The site on the DUF2147 domain-containing protein of Fulvitalea axinellae posed a problem of mixed chemistry. Its strands carried aromatic and aliphatic side chains, with charged groups among them and in the adjoining loops, so a binder had to cover oily surface while accommodating charges that prefer water. All structures and effects described here were computed by a prediction model, not measured, and real binding may differ.

Target sequence: MRNFLSVFFVLFASVSFAGNPKSKGIAGQWDIKGQNYTAIYQMDAYRGKYYGRLIEYTQAGKTIKGGKEDYFISDVQKSKGGGFIGKFYTPDGKEHKFTLTWKSDTELEAKIDIGGKISVEQWTKRK

Starting sequence of the 65-residue minibinder: SSDSFLGALLAVMLRMNEAYREALREIEEAGSEDIEEAKEQLKEQFKKMFEELKNALMEADERAQ

Structure prediction before any mutation:
Amino acid sequence: MRNFLSVFFVLFASVSFAGNPKSKGIAGQWDIKGQNYTAIYQMDAYRGKYYGRLIEYTQAGKTIKGGKEDYFISDVQKSKGGGFIGKFYTPDGKEHKFTLTWKSDTELEAKIDIGGKISVEQWTKRK
Amino acid sequence: SSDSFLGALLAVMLRMNEAYREALREIEEAGSEDIEEAKEQLKEQFKKMFEELKNALMEADERAQ
């Protein structure tokens, strides 16, 4: 069982070296593009996870502003594939699967599974 | 399409959250003796209303498929 210590050391060294490839966080604001709407989400880092707040929603030229407590995305963590996994919350207190996949340095594709229905959004980092 | 469903859901979430905050403010301003019970009843009412709207949106989207 001395090989257990060797495997553990290799994993520790791999984590250290993996820090050289740019490991991107997702904190900040994102422009959201849906089929017939746009939105802005704020992703906040907290205790090693990310939480998303709905800043605004726009459809047909009409904008609805979100409040400071309008969080709807929670517990977002890095996945082993280089993207993220987390939860989409709805006001009825239910949790739904949420994934993010990098499409480029500044673009993510979001997939949200609500009741078996997969919805897709394109996220572009704001600056 | 699935983007239409999520878009409608986000709009409902924002409008219901606004209405919920407004109703909470009214309960607090009324100063009822059972303010905490009134808030809990409001919370449960809004959760039920949202669940019904979400299910209606899902049903409408399924028909559009």

The binder's first helix lay against the target's strands, and its second reached the loops around target D92 and G115. Each candidate was made from, and compared with, the best design so far, called the parent sequence. All replacements were in the binder.

After S to R at position 4, M to F at position 13 and E to D at position 51, the binder was predicted to hold the target far more loosely than the parent sequence did. It could not be placed reliably. Binder M13 had rested on target F72, F88 and P91, where a rigid ring may fit poorly, and binder E51 had paired with target K94. Binder S4 had only grazed the target.

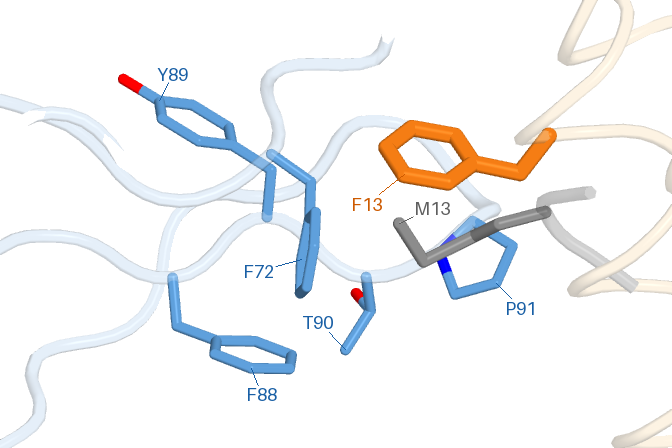
M to F at position 13 near target F72, F88 and P91, with the old side chain gray, the new one orange and target residues blue. In every panel, a dashed line is a polar contact in that particular model; only those that persist from model to model count as bonds in the text.

Introducing L to T at position 9 and L to I at position 10 sharply decreased predicted affinity and left the binding position uncertain. Binder L9 had been peripheral, but L10 had nestled among target Y37, L54, Y57, F72 and F88. Both new residues branch next to the backbone, which may have strained the helix or spoiled that fit.

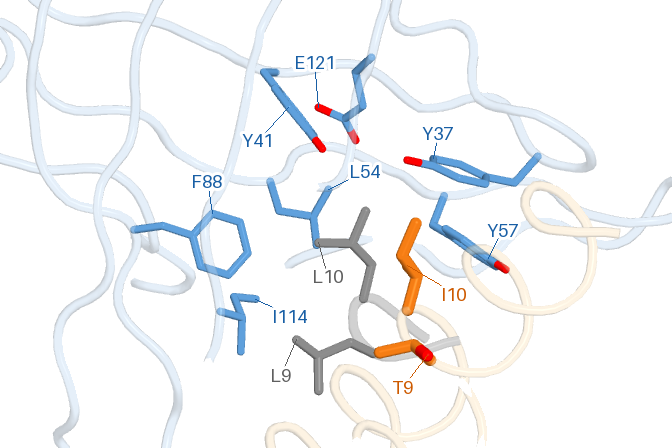
L to T at position 9 and L to I at position 10, overlaid on the parent's pose near target Y37, L54, Y57 and F88.

Introducing S to Q at position 2 and M to W at position 13 was expected to lower binding. No dependable complex emerged. Binder S2 had lacked a stable contact, so the bulky indole beside target F72 and P91 was the likelier cause, although it was not tested alone.

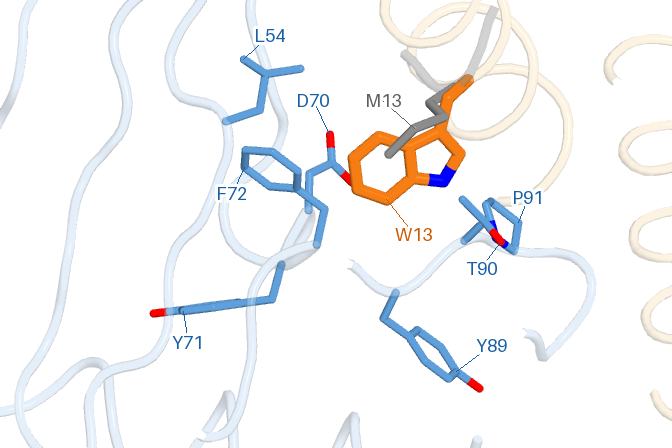
M to W at position 13 near target F72, T90 and P91.

After S to P at position 2, the modelled binder held on more tightly, and this became the parent sequence. Neither residue touched the target consistently, so contacts did not explain the gain. Proline may have restricted the binder's flexible N-terminal loop.

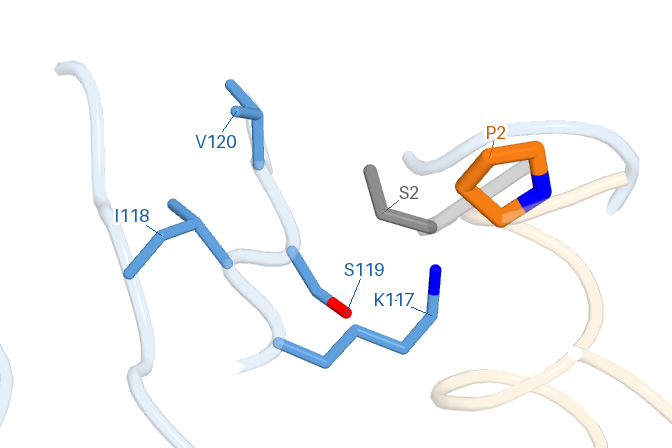
S to P at position 2, with target K117, I118 and S119.

Introducing M to Q at position 13 and R to Q at position 21 greatly decreased computed affinity, with no credible pose. A polar amide replaced the methionine that had lain on target F72, F88, T90 and P91, and the charge that had paired with target D70 disappeared. Either could have been costly.

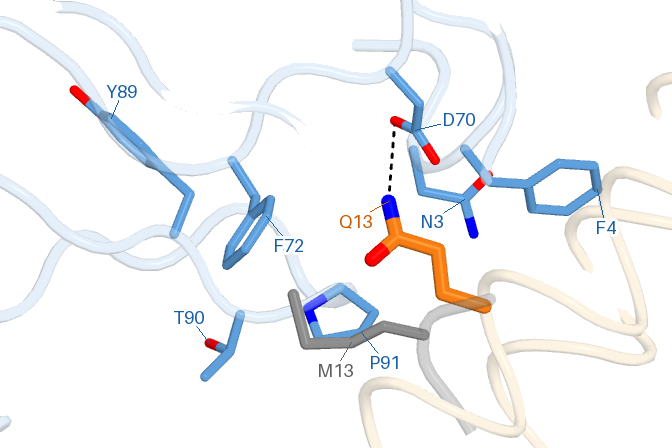
M to Q at position 13 near target F72, T90 and P91.

Introducing N to S at position 17 was predicted to lower binding, even though serine kept the hydrogen bond to target D70. Binder L14 lost contact with target D70 and gained target Y57, while binder Y20 met target M1. The shorter side chain may have made its bond at the price of a less favorable seating of the helix.

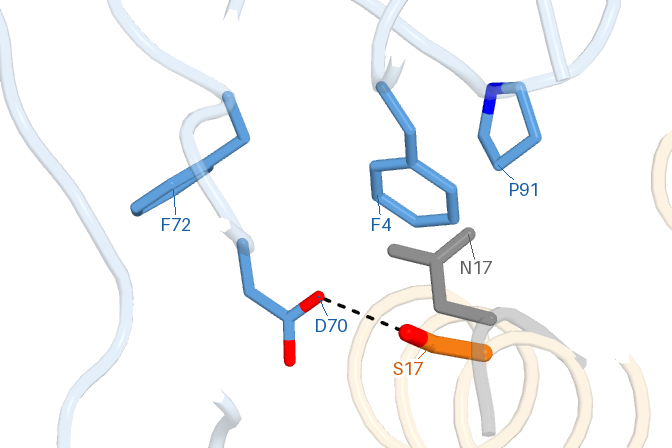
N to S at position 17 near target D70, F72 and P91.

After F to M at position 50, the predicted hold was much looser and the docking unresolved. The ring had covered target T90, P91 and D92. Methionine is also hydrophobic, so this single replacement suggested that the loop needed a broad, flat partner.

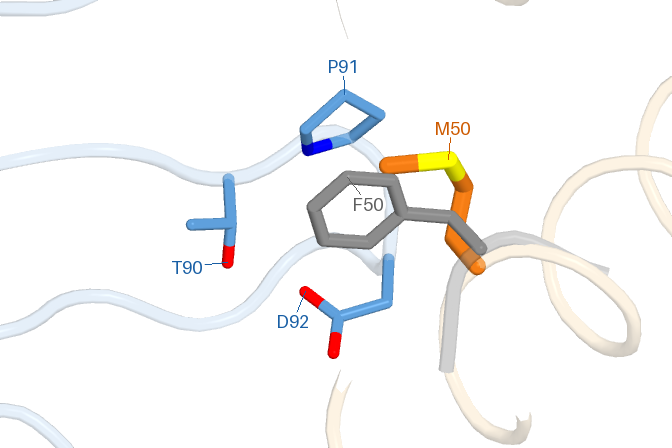
F to M at position 50, overlaid on the parent's pose near target T90, P91 and D92.

Introducing F to V at position 5, L to Y at position 14 and F to Y at position 50 markedly decreased modelled affinity, and no trustworthy pose remained. Valine offered less surface to target I114 and K117. Tyrosine added bulk where binder L14 had met target L54, I64, D70 and F72, and a hydroxyl at position 50. Their effects could not be separated.

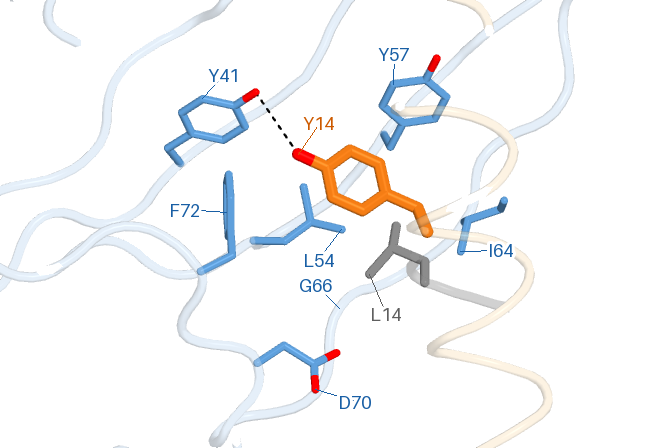
L to Y at position 14 near target L54, I64, D70 and F72.

Introducing F to K at position 50 was expected to lower binding severely, again without a reliable placement. Lysine could in principle have paired with target D92, but like methionine it lacked a flat face to lay against target T90 and P91.

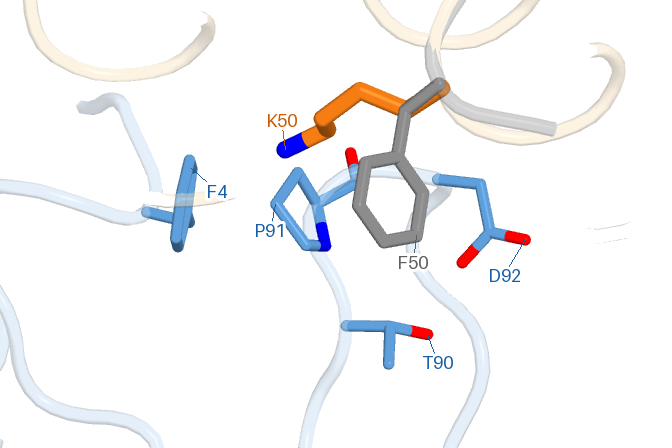
F to K at position 50, overlaid on the parent's pose near target T90, P91 and D92.

After N to K at position 17, R to F at position 21 and M to A at position 58, the binder was predicted to hold far more loosely. Its position was undefined. The candidate altered both of the binder's polar partners for target D70 and trimmed the side chain lying on target G115, and any of these could have contributed.

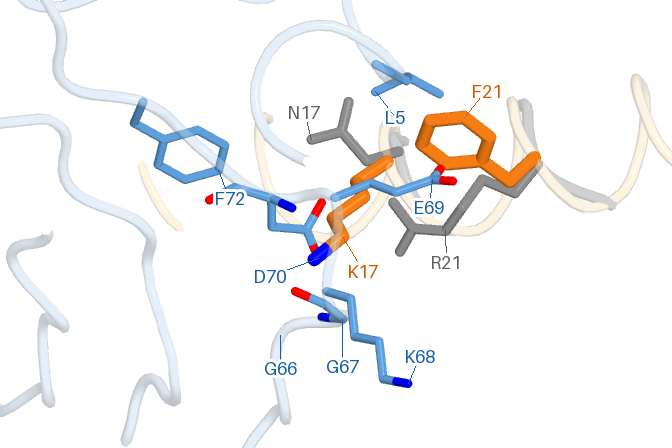
N to K at position 17 and R to F at position 21, overlaid on the parent's pose near target E69, D70 and F72.

Introducing G to N at position 7 steeply decreased predicted affinity and gave no settled complex. The glycine backbone had formed a hydrogen bond with target Y57. So close an approach probably left little room for a larger residue.

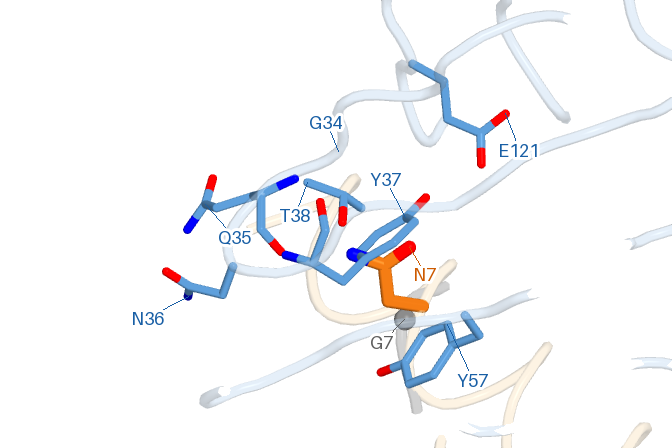
G to N at position 7, overlaid on the parent's pose near target Y37 and Y57.

Introducing L to F at position 10, L to Y at position 14 and M to F at position 58 was expected to lower binding drastically. The pose was uncertain. Both leucines had shared target L54 and F72, and rings on neighboring helical turns may have overfilled that space. A further ring replaced the flexible chain against target G115.

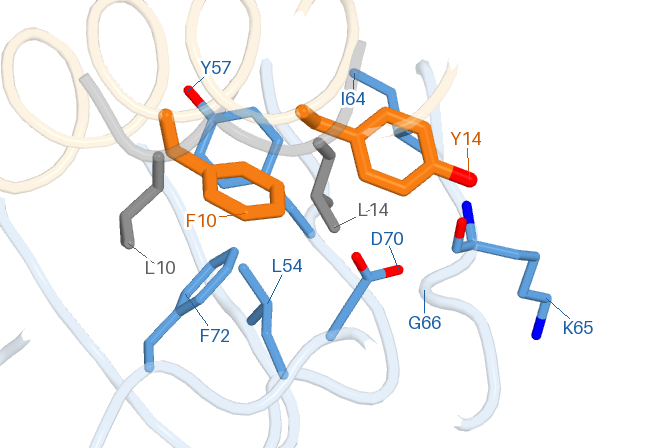
L to F at position 10 and L to Y at position 14, overlaid on the parent's pose near target L54, Y57, I64 and F72.

After F to D at position 5, L to V at position 10 and L to I at position 24, the computed hold was far looser, with no dependable docking. Aspartate put a charge where a ring had covered target I114, and valine had less reach into the target's aromatic cluster. These were likelier causes than the change to binder L24, which had made no lasting contact.

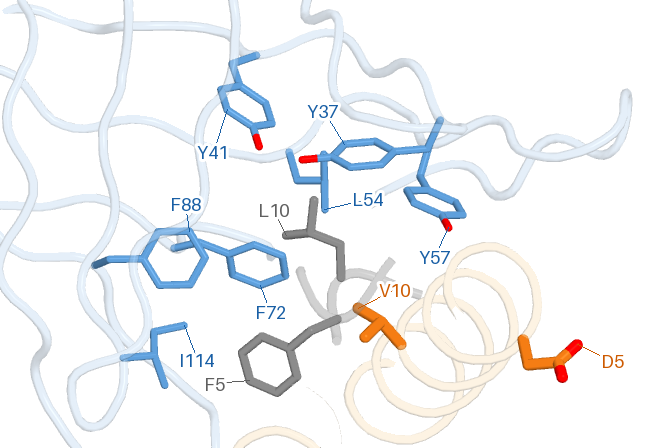
F to D at position 5 and L to V at position 10, overlaid on the parent's pose near target Y37, F88 and I114.

Introducing D to P at position 3 and E to D at position 62 increased predicted affinity, and both were carried forward. Binder D3 had only brushed target Q35, whereas proline settled on target Y37 and Q59. Binder D62 formed a salt bridge with target K117 that glutamate had not, and binder M58 also reached that lysine. The backbones of binder S1 and S4 gained hydrogen bonds to target Q59 and Q35, respectively. Either end of the binder could have supplied the benefit.

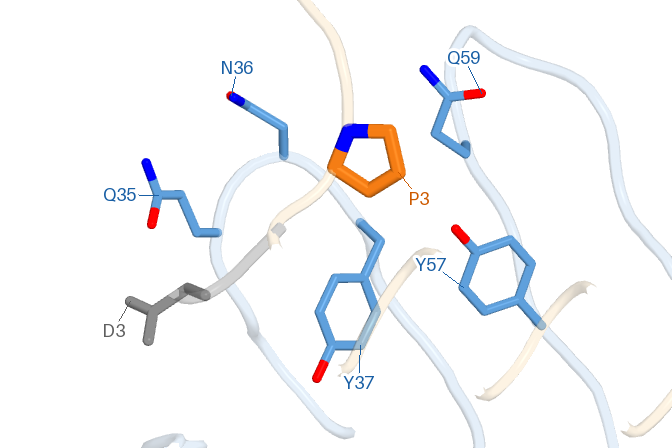
D to P at position 3, with the old binder overlaid on the new pose near target Q35, Y37 and Q59.

Introducing S to L at position 1 and G to F at position 7 was predicted to lower binding greatly, leaving no credible placement. Both old residues had bonded through their backbones, to target Q59 and Y57 respectively. Crowding at position 7 was the more plausible cause, given the earlier result with asparagine.

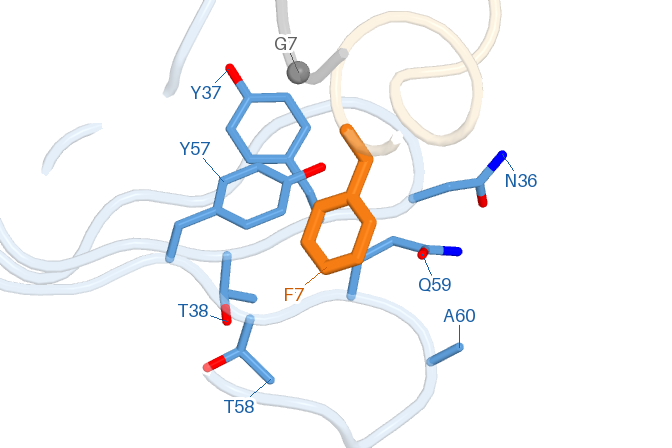
G to F at position 7, overlaid on the parent's pose near target Y37, Y57 and Q59.

After A to L at position 8, the binder was predicted to hold about as tightly as the parent sequence, which was retained. Both residues merely skimmed target Y57, so the extra hydrophobic surface apparently found little to cover.

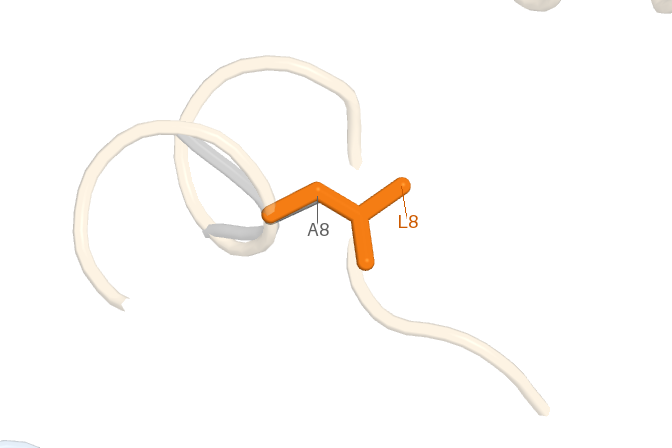
A to L at position 8, with no target residue near enough to be drawn.

Introducing L to P at position 6 and L to E at position 14 strongly decreased modelled affinity, and the pose could not be established. Proline may have distorted the helix where leucine had met target F88, I112, S119 and E121. Glutamate brought a negative charge toward hydrophobic target L54 and I64 and acidic target D70.

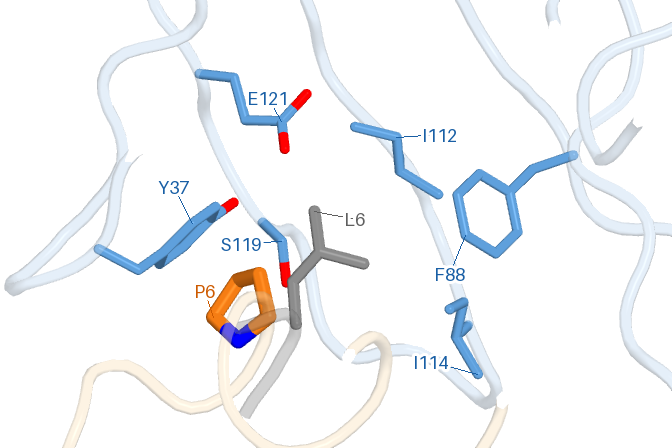
L to P at position 6, overlaid on the parent's pose near target F88, I112, S119 and E121.

Introducing A to E at position 11, R to K at position 15 and E to A at position 51 was expected to raise binding, and all three entered the parent sequence. The longer binder E11 kept target Y57 and reached target I64, which binder K15 still touched. Binder M13 picked up target T90, and binder L14 added target Y57 and F72. Binder A51 only grazed target D92, giving up the salt bridge to target K94. Closer packing may have outweighed that loss, but no replacement could be credited alone.

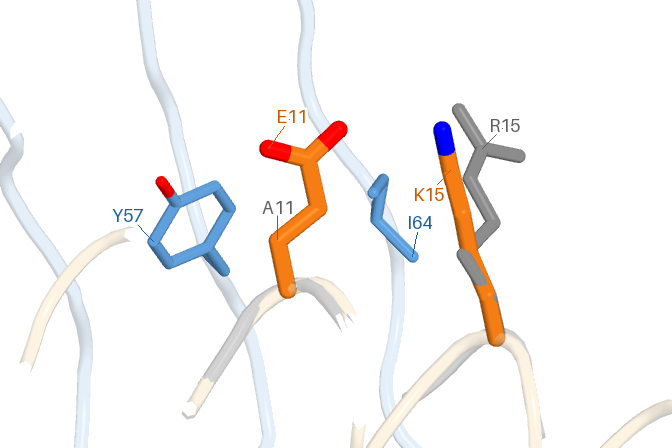
A to E at position 11 and R to K at position 15 near target Y57 and I64.

After S to N at position 1, L to A at position 14 and F to A at position 50, the predicted hold was far looser. Binder N1 preserved the backbone bond to target Q59. However, binder A14 retained only target I64, binder A50 lost target T90, and binder L10 slipped off target L54 and F88. New contacts, including binder M13 with target L54, did not compensate, which suggested that the alanines had left the interface underfilled.

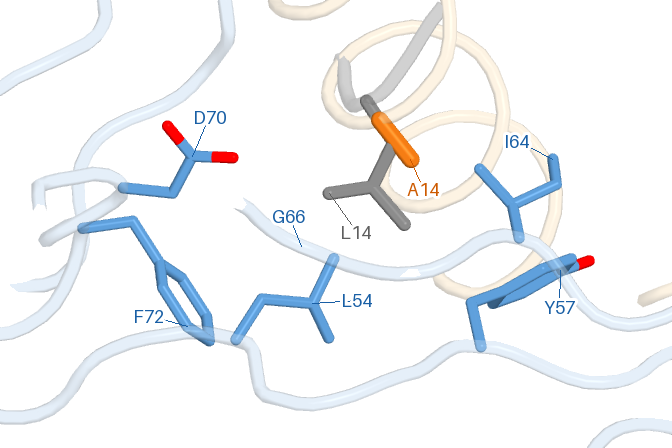
L to A at position 14 near target L54, Y57, I64 and F72.

The best design overall therefore carried P2, P3, E11, K15, A51 and D62. It had a confidently modelled interface and was predicted to bind far better than the starting design.

Final sequence: SPPSFLGALLEVMLKMNEAYREALREIEEAGSEDIEEAKEQLKEQFKKMFAELKNALMEADDRAQ

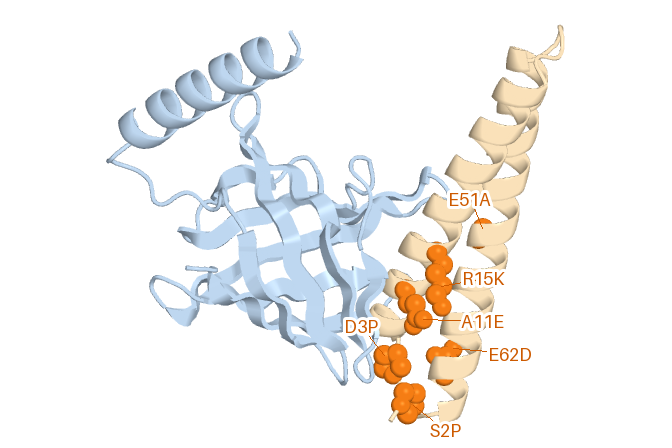
The final complex, with the target pale blue, the binder pale orange and side chains that differ from the start as orange spheres.

The predictions favored a closely fitted hydrophobic face on the first helix: binder L10 and L14 over target L54, Y57 and F72, binder M13 against target F88 and P91, and binder F5 and L6 toward target I114 and F88. Candidates that changed the size, shape or polarity of these residues fared worse, although always with other replacements present. Single replacements gave firmer support to glycine at binder position 7, beside target Y57, and phenylalanine at position 50, over the target's T90 to D92 loop.

Around this core, the favored design offered N17 and R21 to target D70, K54 to target D92, and D61 and D62 to target K117. Predicted gains came at the margins, including prolines in the N-terminal loop, and a salt bridge to target K94 was dispensable. The predictions argued against crowding position 7, removing the ring at position 50, shortening N17, or placing charges or extra bulk in the hydrophobic core.